A site that mixes exposed hydrophobic side chains with arginines and lysines poses an awkward problem: a binder has to cover the oily surface while coping with the positive charge around it. The target here was an actinomycete pyridoxamine 5'-phosphate oxidase N-terminal domain-containing protein, and the binder a 73-residue minibinder. Every structure and binding outcome below was computed, and none was measured.

Target sequence: MTTLDRLSAEKYILLTTFRKDGRAVPTPVWSVRDGEALAVWTRADSGKVKRIRRNGDVTVAPCDVRGRPHGAEVPAHATIYGNGDTGRVRDLLKHKYRLLGRLSLLGSRLRRGEGGTVGIRLTLAEGQG

Starting binder: QYEFLGLFSPKDTRIARRIVRVARRLKRRGMSPEEIVRYLLRRYNKYHVFIAVLRMYELEESERLVKVIVRAQ

Backbone model:
């Protein structure tokens, strides 16, 4: 089993981005496999997106919903998907996390007031093996 | 600045964290997860209860409880 296979099977991954001063900012996120990468769907105005736009060098680890890791950190490079790929990633996540399909029933008006979303592509550094 | 799962704003996350504190007190009083969710829905909007459930419970339990939230009148 590859590292990508193992991380893809996780319910949550801990995505660690870095501030300009080098401080780590770990965030638990939902993820889905997208070909040879992992993908994340997130608010466009989030701090992690700003940090990734400046520095795409990140780490990922398996974790629980509270961000407590249960496996090793894996280096990765993060890039921001365009609008079409963001929509595709959102749909992949709805397939993996069935409760996401119910969000429109719970707060479509709240979602409209939030601003846009983006997909993040995570290419693992440990692709050999 | 609390951002949950990258999808829920800091404001909504703060509201949900307060709801989680209420829910934990109800749990200590012996209420079941479904009873807690129904109690919360009388006081808080569905969206914030949804976020609170995601924060409190493992994913499988959250999926079951979200059905209660969606179906509530």
């Amino acid at each position: 089993m590859t590292t990508l296979d193992r991380l893809s099977a996780e319910k949550y991954i801990l995505l660690t981005t870095f501030r300009k001063d080098g401080r780590a900012v770990p965030t638990p996120v939902w993820s889905v496999r997208d070909g040879e990468a992992l993908a994340v769907w997130t608010r466009a105005d989030s701090g992690k997106v700003k940090r990734i736009r400046r520095n795409g060098d990140v780490t990922v680890a398996p974790c629980d919903v509270r961000g407590r890791p249960h496996g090793a950190e894996v280096p990765a490079h993060a890039t921001i998907y365009g609008n079409g790929d963001t929509g595709r990633v959102r749909d992949l996540l709805k397939h993996k996390y069935r409760l996401l399909g119910r969000l429109s029933l719970l707060g479509s008006r709240l979602r409209r007031g939030e601003g846009g979303t983006v997909g993040i592509r995570l290419t693992l550094a440990e692709g050999q093996g | 600045q609390y951002e949950f799962l990258g999808l829920f704003s800091p404001k909504d996350t703060r509201i949900a964290r307060r709801i989680v504190r209420v829910a934990r007190r109800l749990k200590r009083r012996g209420m079941s997860p479904e009873e807690i969710v129904r109690y919360l829905l009388r006081r808080y909007n569905k969206y914030h209860v949804f976020i609170a459930v995601l924060r409190m419970y493992e994913l499988e339990e959250s999926e079951r409880l979200v059905k209660v939230i969606v179906r509530a009148q």

The binder began with its N-terminal loop against the target's strands, and its third and fourth helices against the target's Leu99, Leu103 and Leu106. Each design was made from the current lead and compared with it.

The first mutation was Met56→Glu, in helix 3, where the methionine only grazed the target's Arg66. The modelled interaction got stronger, and this design became the current lead. Glu56 formed a salt bridge and a backbone hydrogen bond with Arg66, so the likely benefit was turning a marginal contact into a complementary charge pair.

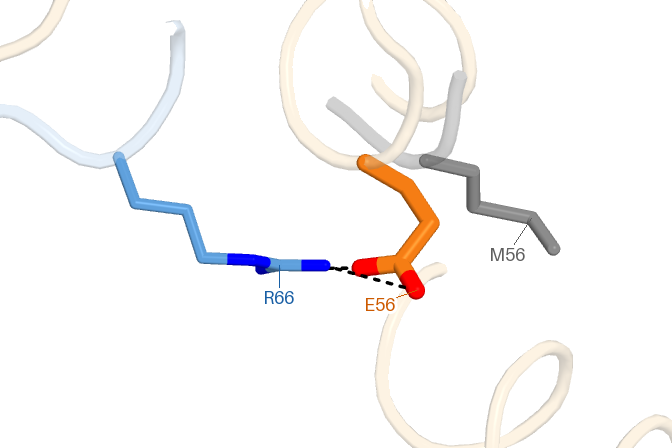
Met56→Glu beside target Arg66, with the old side chain in gray, the new one in orange and target residues in blue, as in all the close-ups. These views use one predicted model apiece and draw its polar contacts as dashes; only those that persist from model to model count as bonds in the text.

Next came Tyr57→Leu/Leu59→Lys. The binder's Tyr57 brushed target Tyr12 and Val65, while its Leu59 nestled against Lys11, Tyr12, Trp30 and Tyr97. The pair was predicted to be severely damaging. Leu57 found no steady partner, and Lys59 kept only a faint contact with Lys11. Putting a positive charge into an aromatic patch beside a lysine was the likelier culprit, though the mutations were not separated.

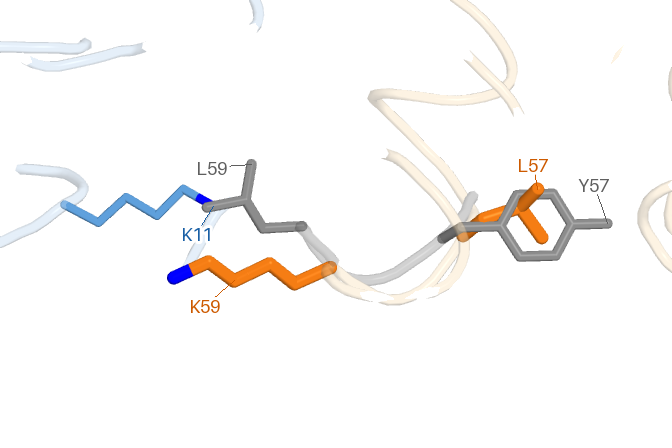
Tyr57→Leu/Leu59→Lys near target Lys11, with the old binder laid onto the new pose.

Val66→Ala shortened a helix 4 side chain that rested on the target's Leu99 and Arg102. The modelled interaction got much weaker. Alanine hardly reached either residue, and binder Phe50 also lost Arg102, suggesting that the valine helped support the helical contact in this pose.

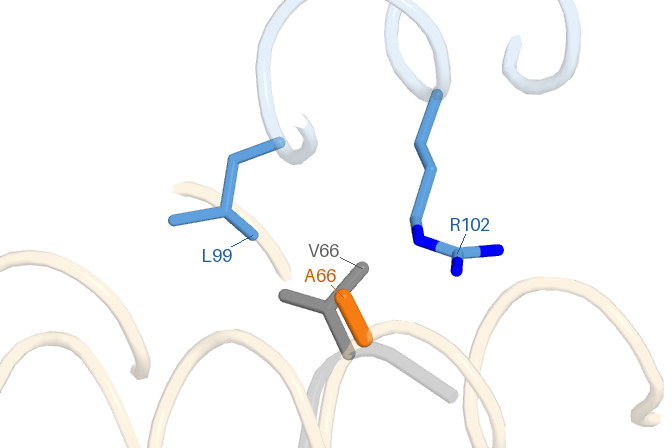
Val66→Ala beside target Leu99 and Arg102.

Lys46→Trp replaced a helix 3 lysine that lay against target Leu106. This was predicted to be advantageous and was carried forward. Oddly, the tryptophan had no steady target contact. The pose shifted instead, bringing binder Tyr47 against the target's Gly107 and Arg111 and moving binder Phe8 from Leu103 to Ser104. The gain may have come from that reseating, or from shedding a positive charge near a basic surface.

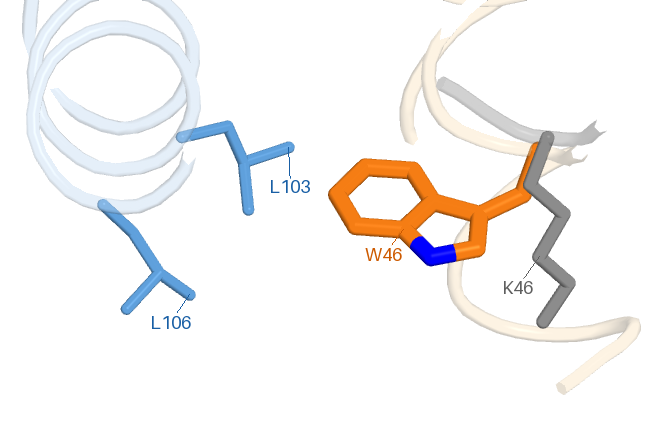
Lys46→Trp, shown with target Leu103 and Leu106.

In Glu3→Ile/Lys67→Asn, the original glutamate touched target Gly47, hydrogen-bonded with Lys48 and made salt bridges to Lys48 and Arg51; the lysine just skimmed Leu99. The modelled interaction weakened sharply. Ile3 lay against target Thr27 instead, and Asn67 only brushed Arg102. Losing the acidic anchor probably mattered most, although neither mutation was tested alone.

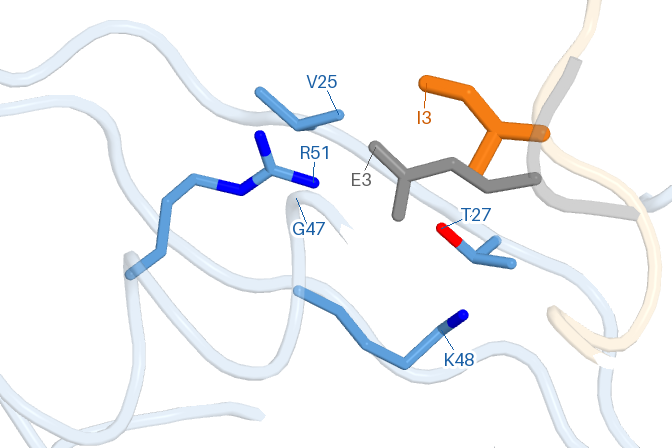
Glu3→Ile, shown with target Thr27, Gly47, Lys48 and Arg51.

Asp12→Glu lengthened a helix 1 residue that formed a salt bridge with target Arg111. It was predicted to be tolerated, with no real gain, so the current lead stayed. Glu12 reached both Arg111 and Arg112, but hydrogen bonds from binder Glu3 and Glu58 disappeared, perhaps cancelling the benefit.

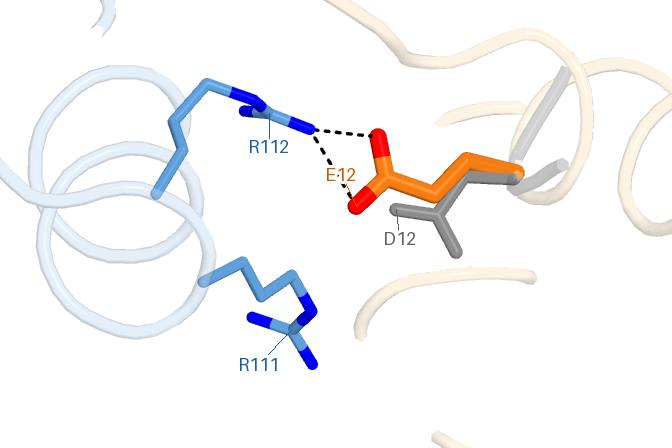
Asp12→Glu with target Arg111 and Arg112.

Trp46→Leu/Tyr47→His altered neighbours in helix 3, the tryptophan without a steady partner and the tyrosine lying on target Gly107 and Arg111. The prediction was heavily damaging. The pose shifted again: Leu46 met target Leu105, while His47 touched Leu106 and hydrogen-bonded to Arg109. Binder Phe8 and Phe50 both lost Ser104. The new contacts apparently could not replace the previous seating, and either mutation could have been responsible.

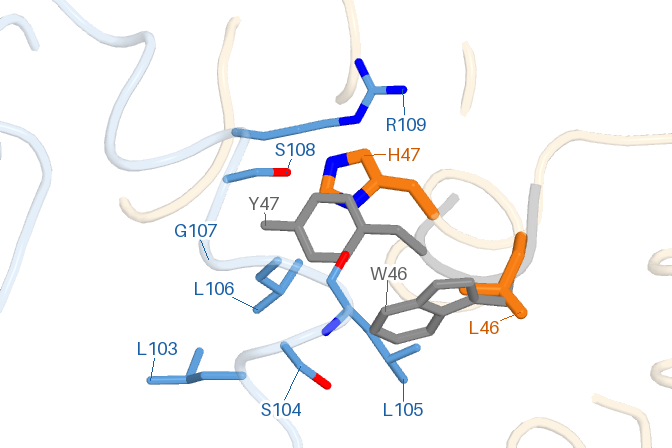
Trp46→Leu/Tyr47→His along the target stretch from Leu103 to Arg109.

Leu5→Phe/Phe8→Lys changed the N-terminal loop. Leu5 fitted against target Tyr12, Val29 and Trp30 and shared a backbone hydrogen bond with Pro28, while Phe8 touched Ser104. The modelled interaction became far weaker, and the binder no longer had a reliable placement. That left no contacts to interpret; crowding at position 5 and a new positive charge near target arginines were only possibilities.

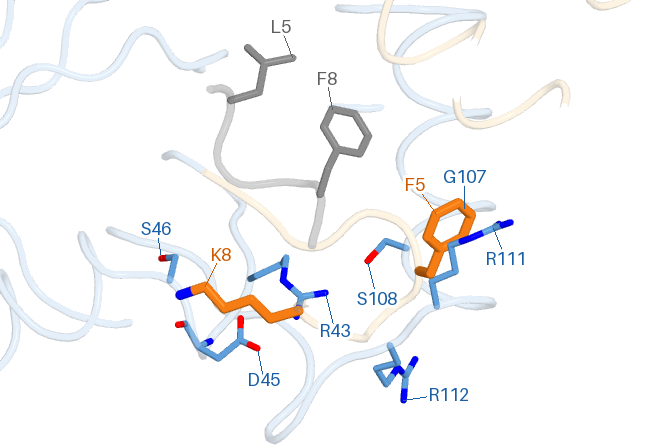
Leu5→Phe/Phe8→Lys laid onto the earlier design's pose, with target residues including Arg43, Arg111 and Arg112.

Leu7→Met/Val66→Ala combined mutations in the loop and helix 4. Leu7 sat against the target's Trp30 and Trp41, and Val66 by now lay on Leu99 and Leu100. The modelled interaction got stronger, and both mutations entered the current lead. Met7 kept both tryptophans and also reached Ser104, while Ala66 retained Leu99. Binder Trp46 now met Leu103 and Leu106, and binder Ser62 met Leu100. The same alanine had been damaging earlier, so its effect probably depended on the shifted pose or the accompanying methionine. Neither mutation could be credited alone.

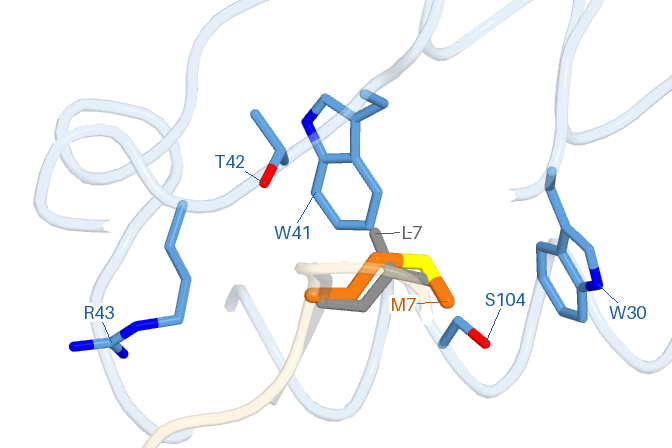
Leu7→Met with target Trp30, Trp41, Thr42, Arg43 and Ser104.

Phe50→Trp enlarged a helix 3 ring seated against target Leu100, Leu103 and Ser104. A large loss followed in the modelled interaction. Trp50 kept the leucines and hydrogen-bonded to Ser104, but binder Leu54 and Ser62 both lost Leu100. The bigger ring may have wedged the surfaces apart.

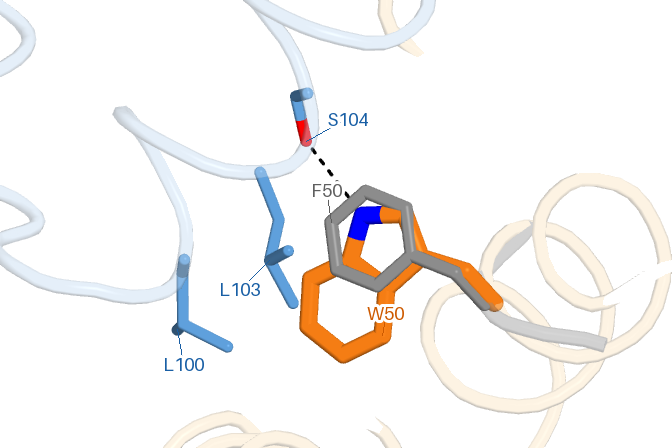
Phe50→Trp against target Leu100, Leu103 and Ser104.

Arg24→Gln removed a helix 1 positive charge close to the target's Arg66. The modelled interaction was essentially unchanged, and the mutation was not kept. Gln24 had no steady contact, so the apparent repulsion had probably cost little.

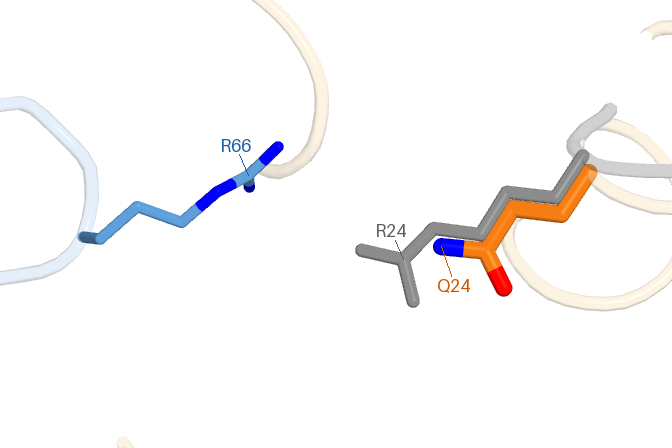
Arg24→Gln near target Arg66.

With Trp46→Val/His48→Glu, the outgoing tryptophan covered target Leu103 and Leu106, and the histidine lightly touched Arg111. This design was predicted to be damaging. Neither new residue held a target contact, and binder Met7 lost Ser104. Uncovering the leucines was a plausible cause, though the glutamate's share was unknown.

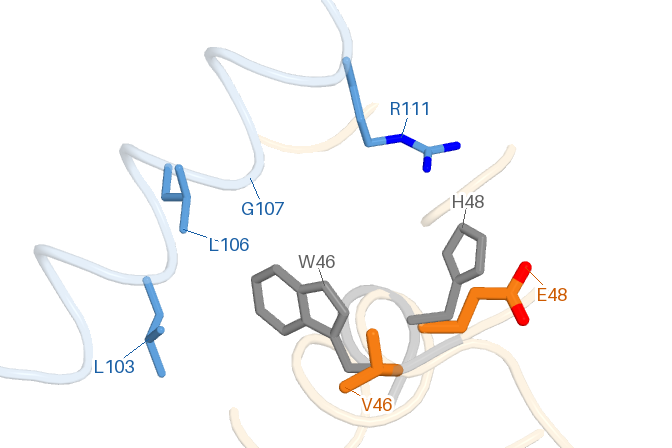
Trp46→Val/His48→Glu, shown with target Leu103, Leu106, Gly107 and Arg111.

Gly6→His/His48→Tyr added bulk at a loop glycine whose backbone hydrogen-bonded to target Thr42 and Arg43, and at the histidine grazing Arg111. The modelled interaction got much weaker. Yet His6 kept those bonds and added contacts with Trp30 and Trp41, and Tyr48 hydrogen-bonded to Arg111. Binder Glu3 lost Gly47 and Arg51 while gaining Arg43. A side chain at position 6 may have strained the loop, but the contacts did not clearly explain so large a loss.

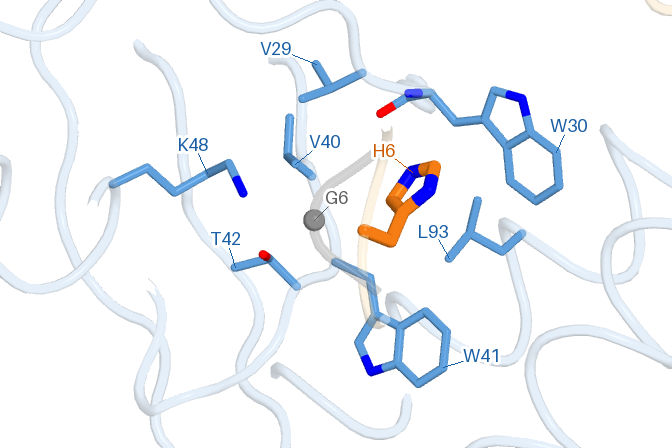
Gly6→His among target residues including Trp30, Trp41 and Thr42.

Ser9→Tyr/Pro10→Asp replaced residues at the entrance to helix 1, both in slight contact with target Arg43. The pair was predicted to be tolerated but no better, and was left behind. Tyr9 lay against Arg43 and Arg111, and Asp10 made a salt bridge to Arg43. Binder Met7 lost Ser104, which may have offset these additions.

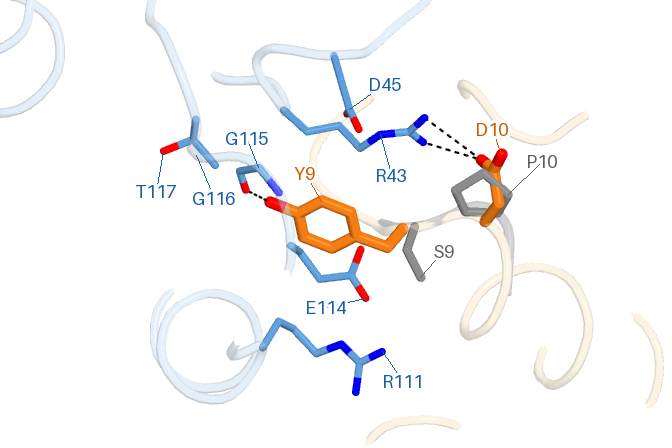
Ser9→Tyr/Pro10→Asp, shown with target residues including Arg43 and Arg111.

Glu56→Asp shortened the acid that held target Arg66 through a salt bridge and a backbone hydrogen bond. The modelled interaction held steady, and the current lead kept its glutamate. Aspartate preserved both contacts, suggesting that charge mattered more than length here.

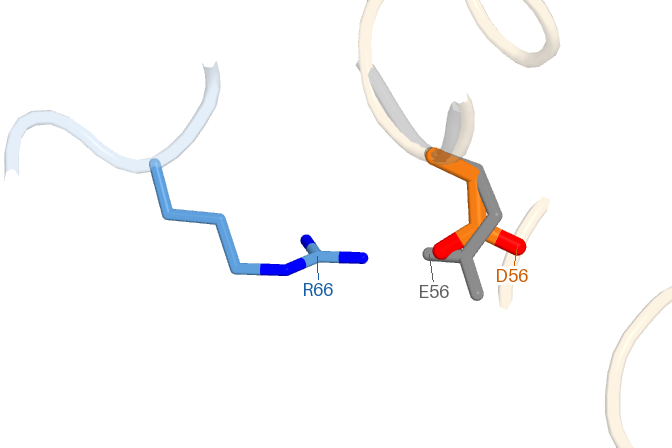
Glu56→Asp beside target Arg66.

Phe50→Leu put a smaller side chain in place of the ring touching target Leu100, Leu103 and Ser104. It was predicted to be tolerated, without displacing the current lead. Leu50 kept only Leu103, but binder Phe8 regained Ser104 and binder Leu5 gained Pro28, while Glu3 traded Arg51 for Arg43. The interface seemed able to adjust around a smaller residue more easily than around tryptophan.

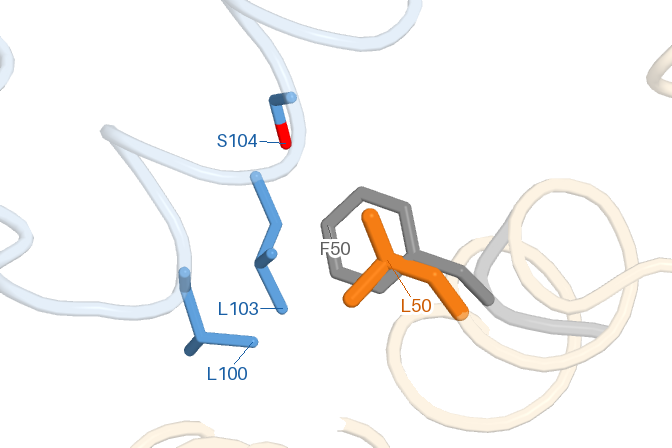
Phe50→Leu with target Leu100, Leu103 and Ser104.

Ser9→Arg changed the loop serine that brushed target Arg43. The modelled interaction got weaker. Arg9 lay against Arg43 and Arg111, bringing its charge close to the latter, and binder Trp46 lost Leu106. Tyrosine had been tolerated against the same arginines, albeit alongside Asp10, so repulsion was a likelier cause than bulk.

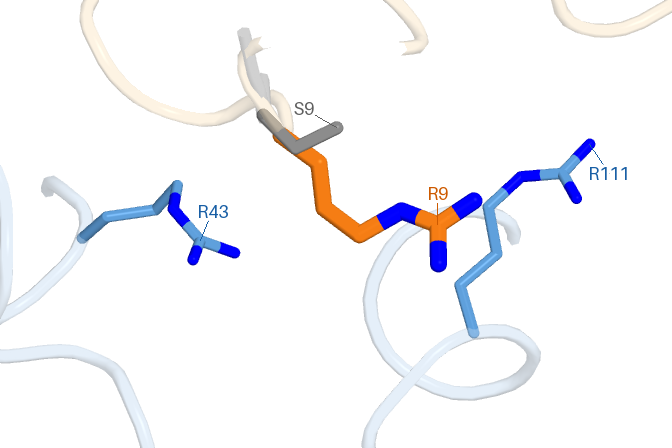
Ser9→Arg near target Arg43 and Arg111.

The best design overall was therefore Leu7→Met/Lys46→Trp/Met56→Glu/Val66→Ala. Its modelled interaction was far stronger than that of the starting binder, and its interface was predicted with confidence.

Final binder: QYEFLGMFSPKDTRIARRIVRVARRLKRRGMSPEEIVRYLLRRYNWYHVFIAVLREYELEESERLAKVIVRAQ

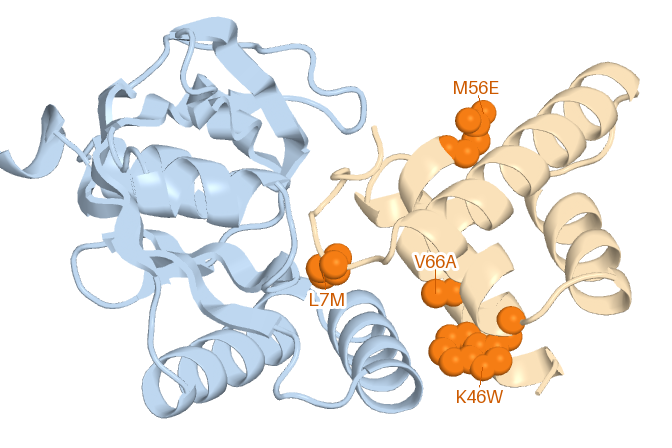
The whole final complex, with the target in pale blue, the binder in pale orange and side chains that differ from the start as orange spheres.

Taken together, the predictions favored a hydrophobic centre with acids at its rim. In the binder's loop, that meant Leu5 and Met7 against the target's Trp30 and its neighbours, with Gly6 hydrogen-bonding through its backbone to Thr42 and Arg43. In the helices, it meant Trp46 over target Leu103 and Leu106, Tyr47 against Gly107 and Arg111, phenylalanine or leucine at position 50, and Leu59 in the patch formed by Tyr12, Trp30 and Tyr97. Position 66 took a small hydrophobic residue facing target Leu99, with alanine succeeding only in the later pose alongside Met7.

Around the edge, the predictions favored binder Glu3 facing target Lys48 and Arg51, and either acid at positions 12 and 56, facing Arg111 and Arg66 respectively. They argued against tryptophan at binder position 50 and arginine at position 9. Less certainly, because these came in pairs, they also argued against lysine at 8 or 59, extra bulk at 5 or 6, smaller residues at 46 and 47, and losing the acid at 3. Additional contacts alone were a poor guide, since several designs gained them without any predicted improvement in binding.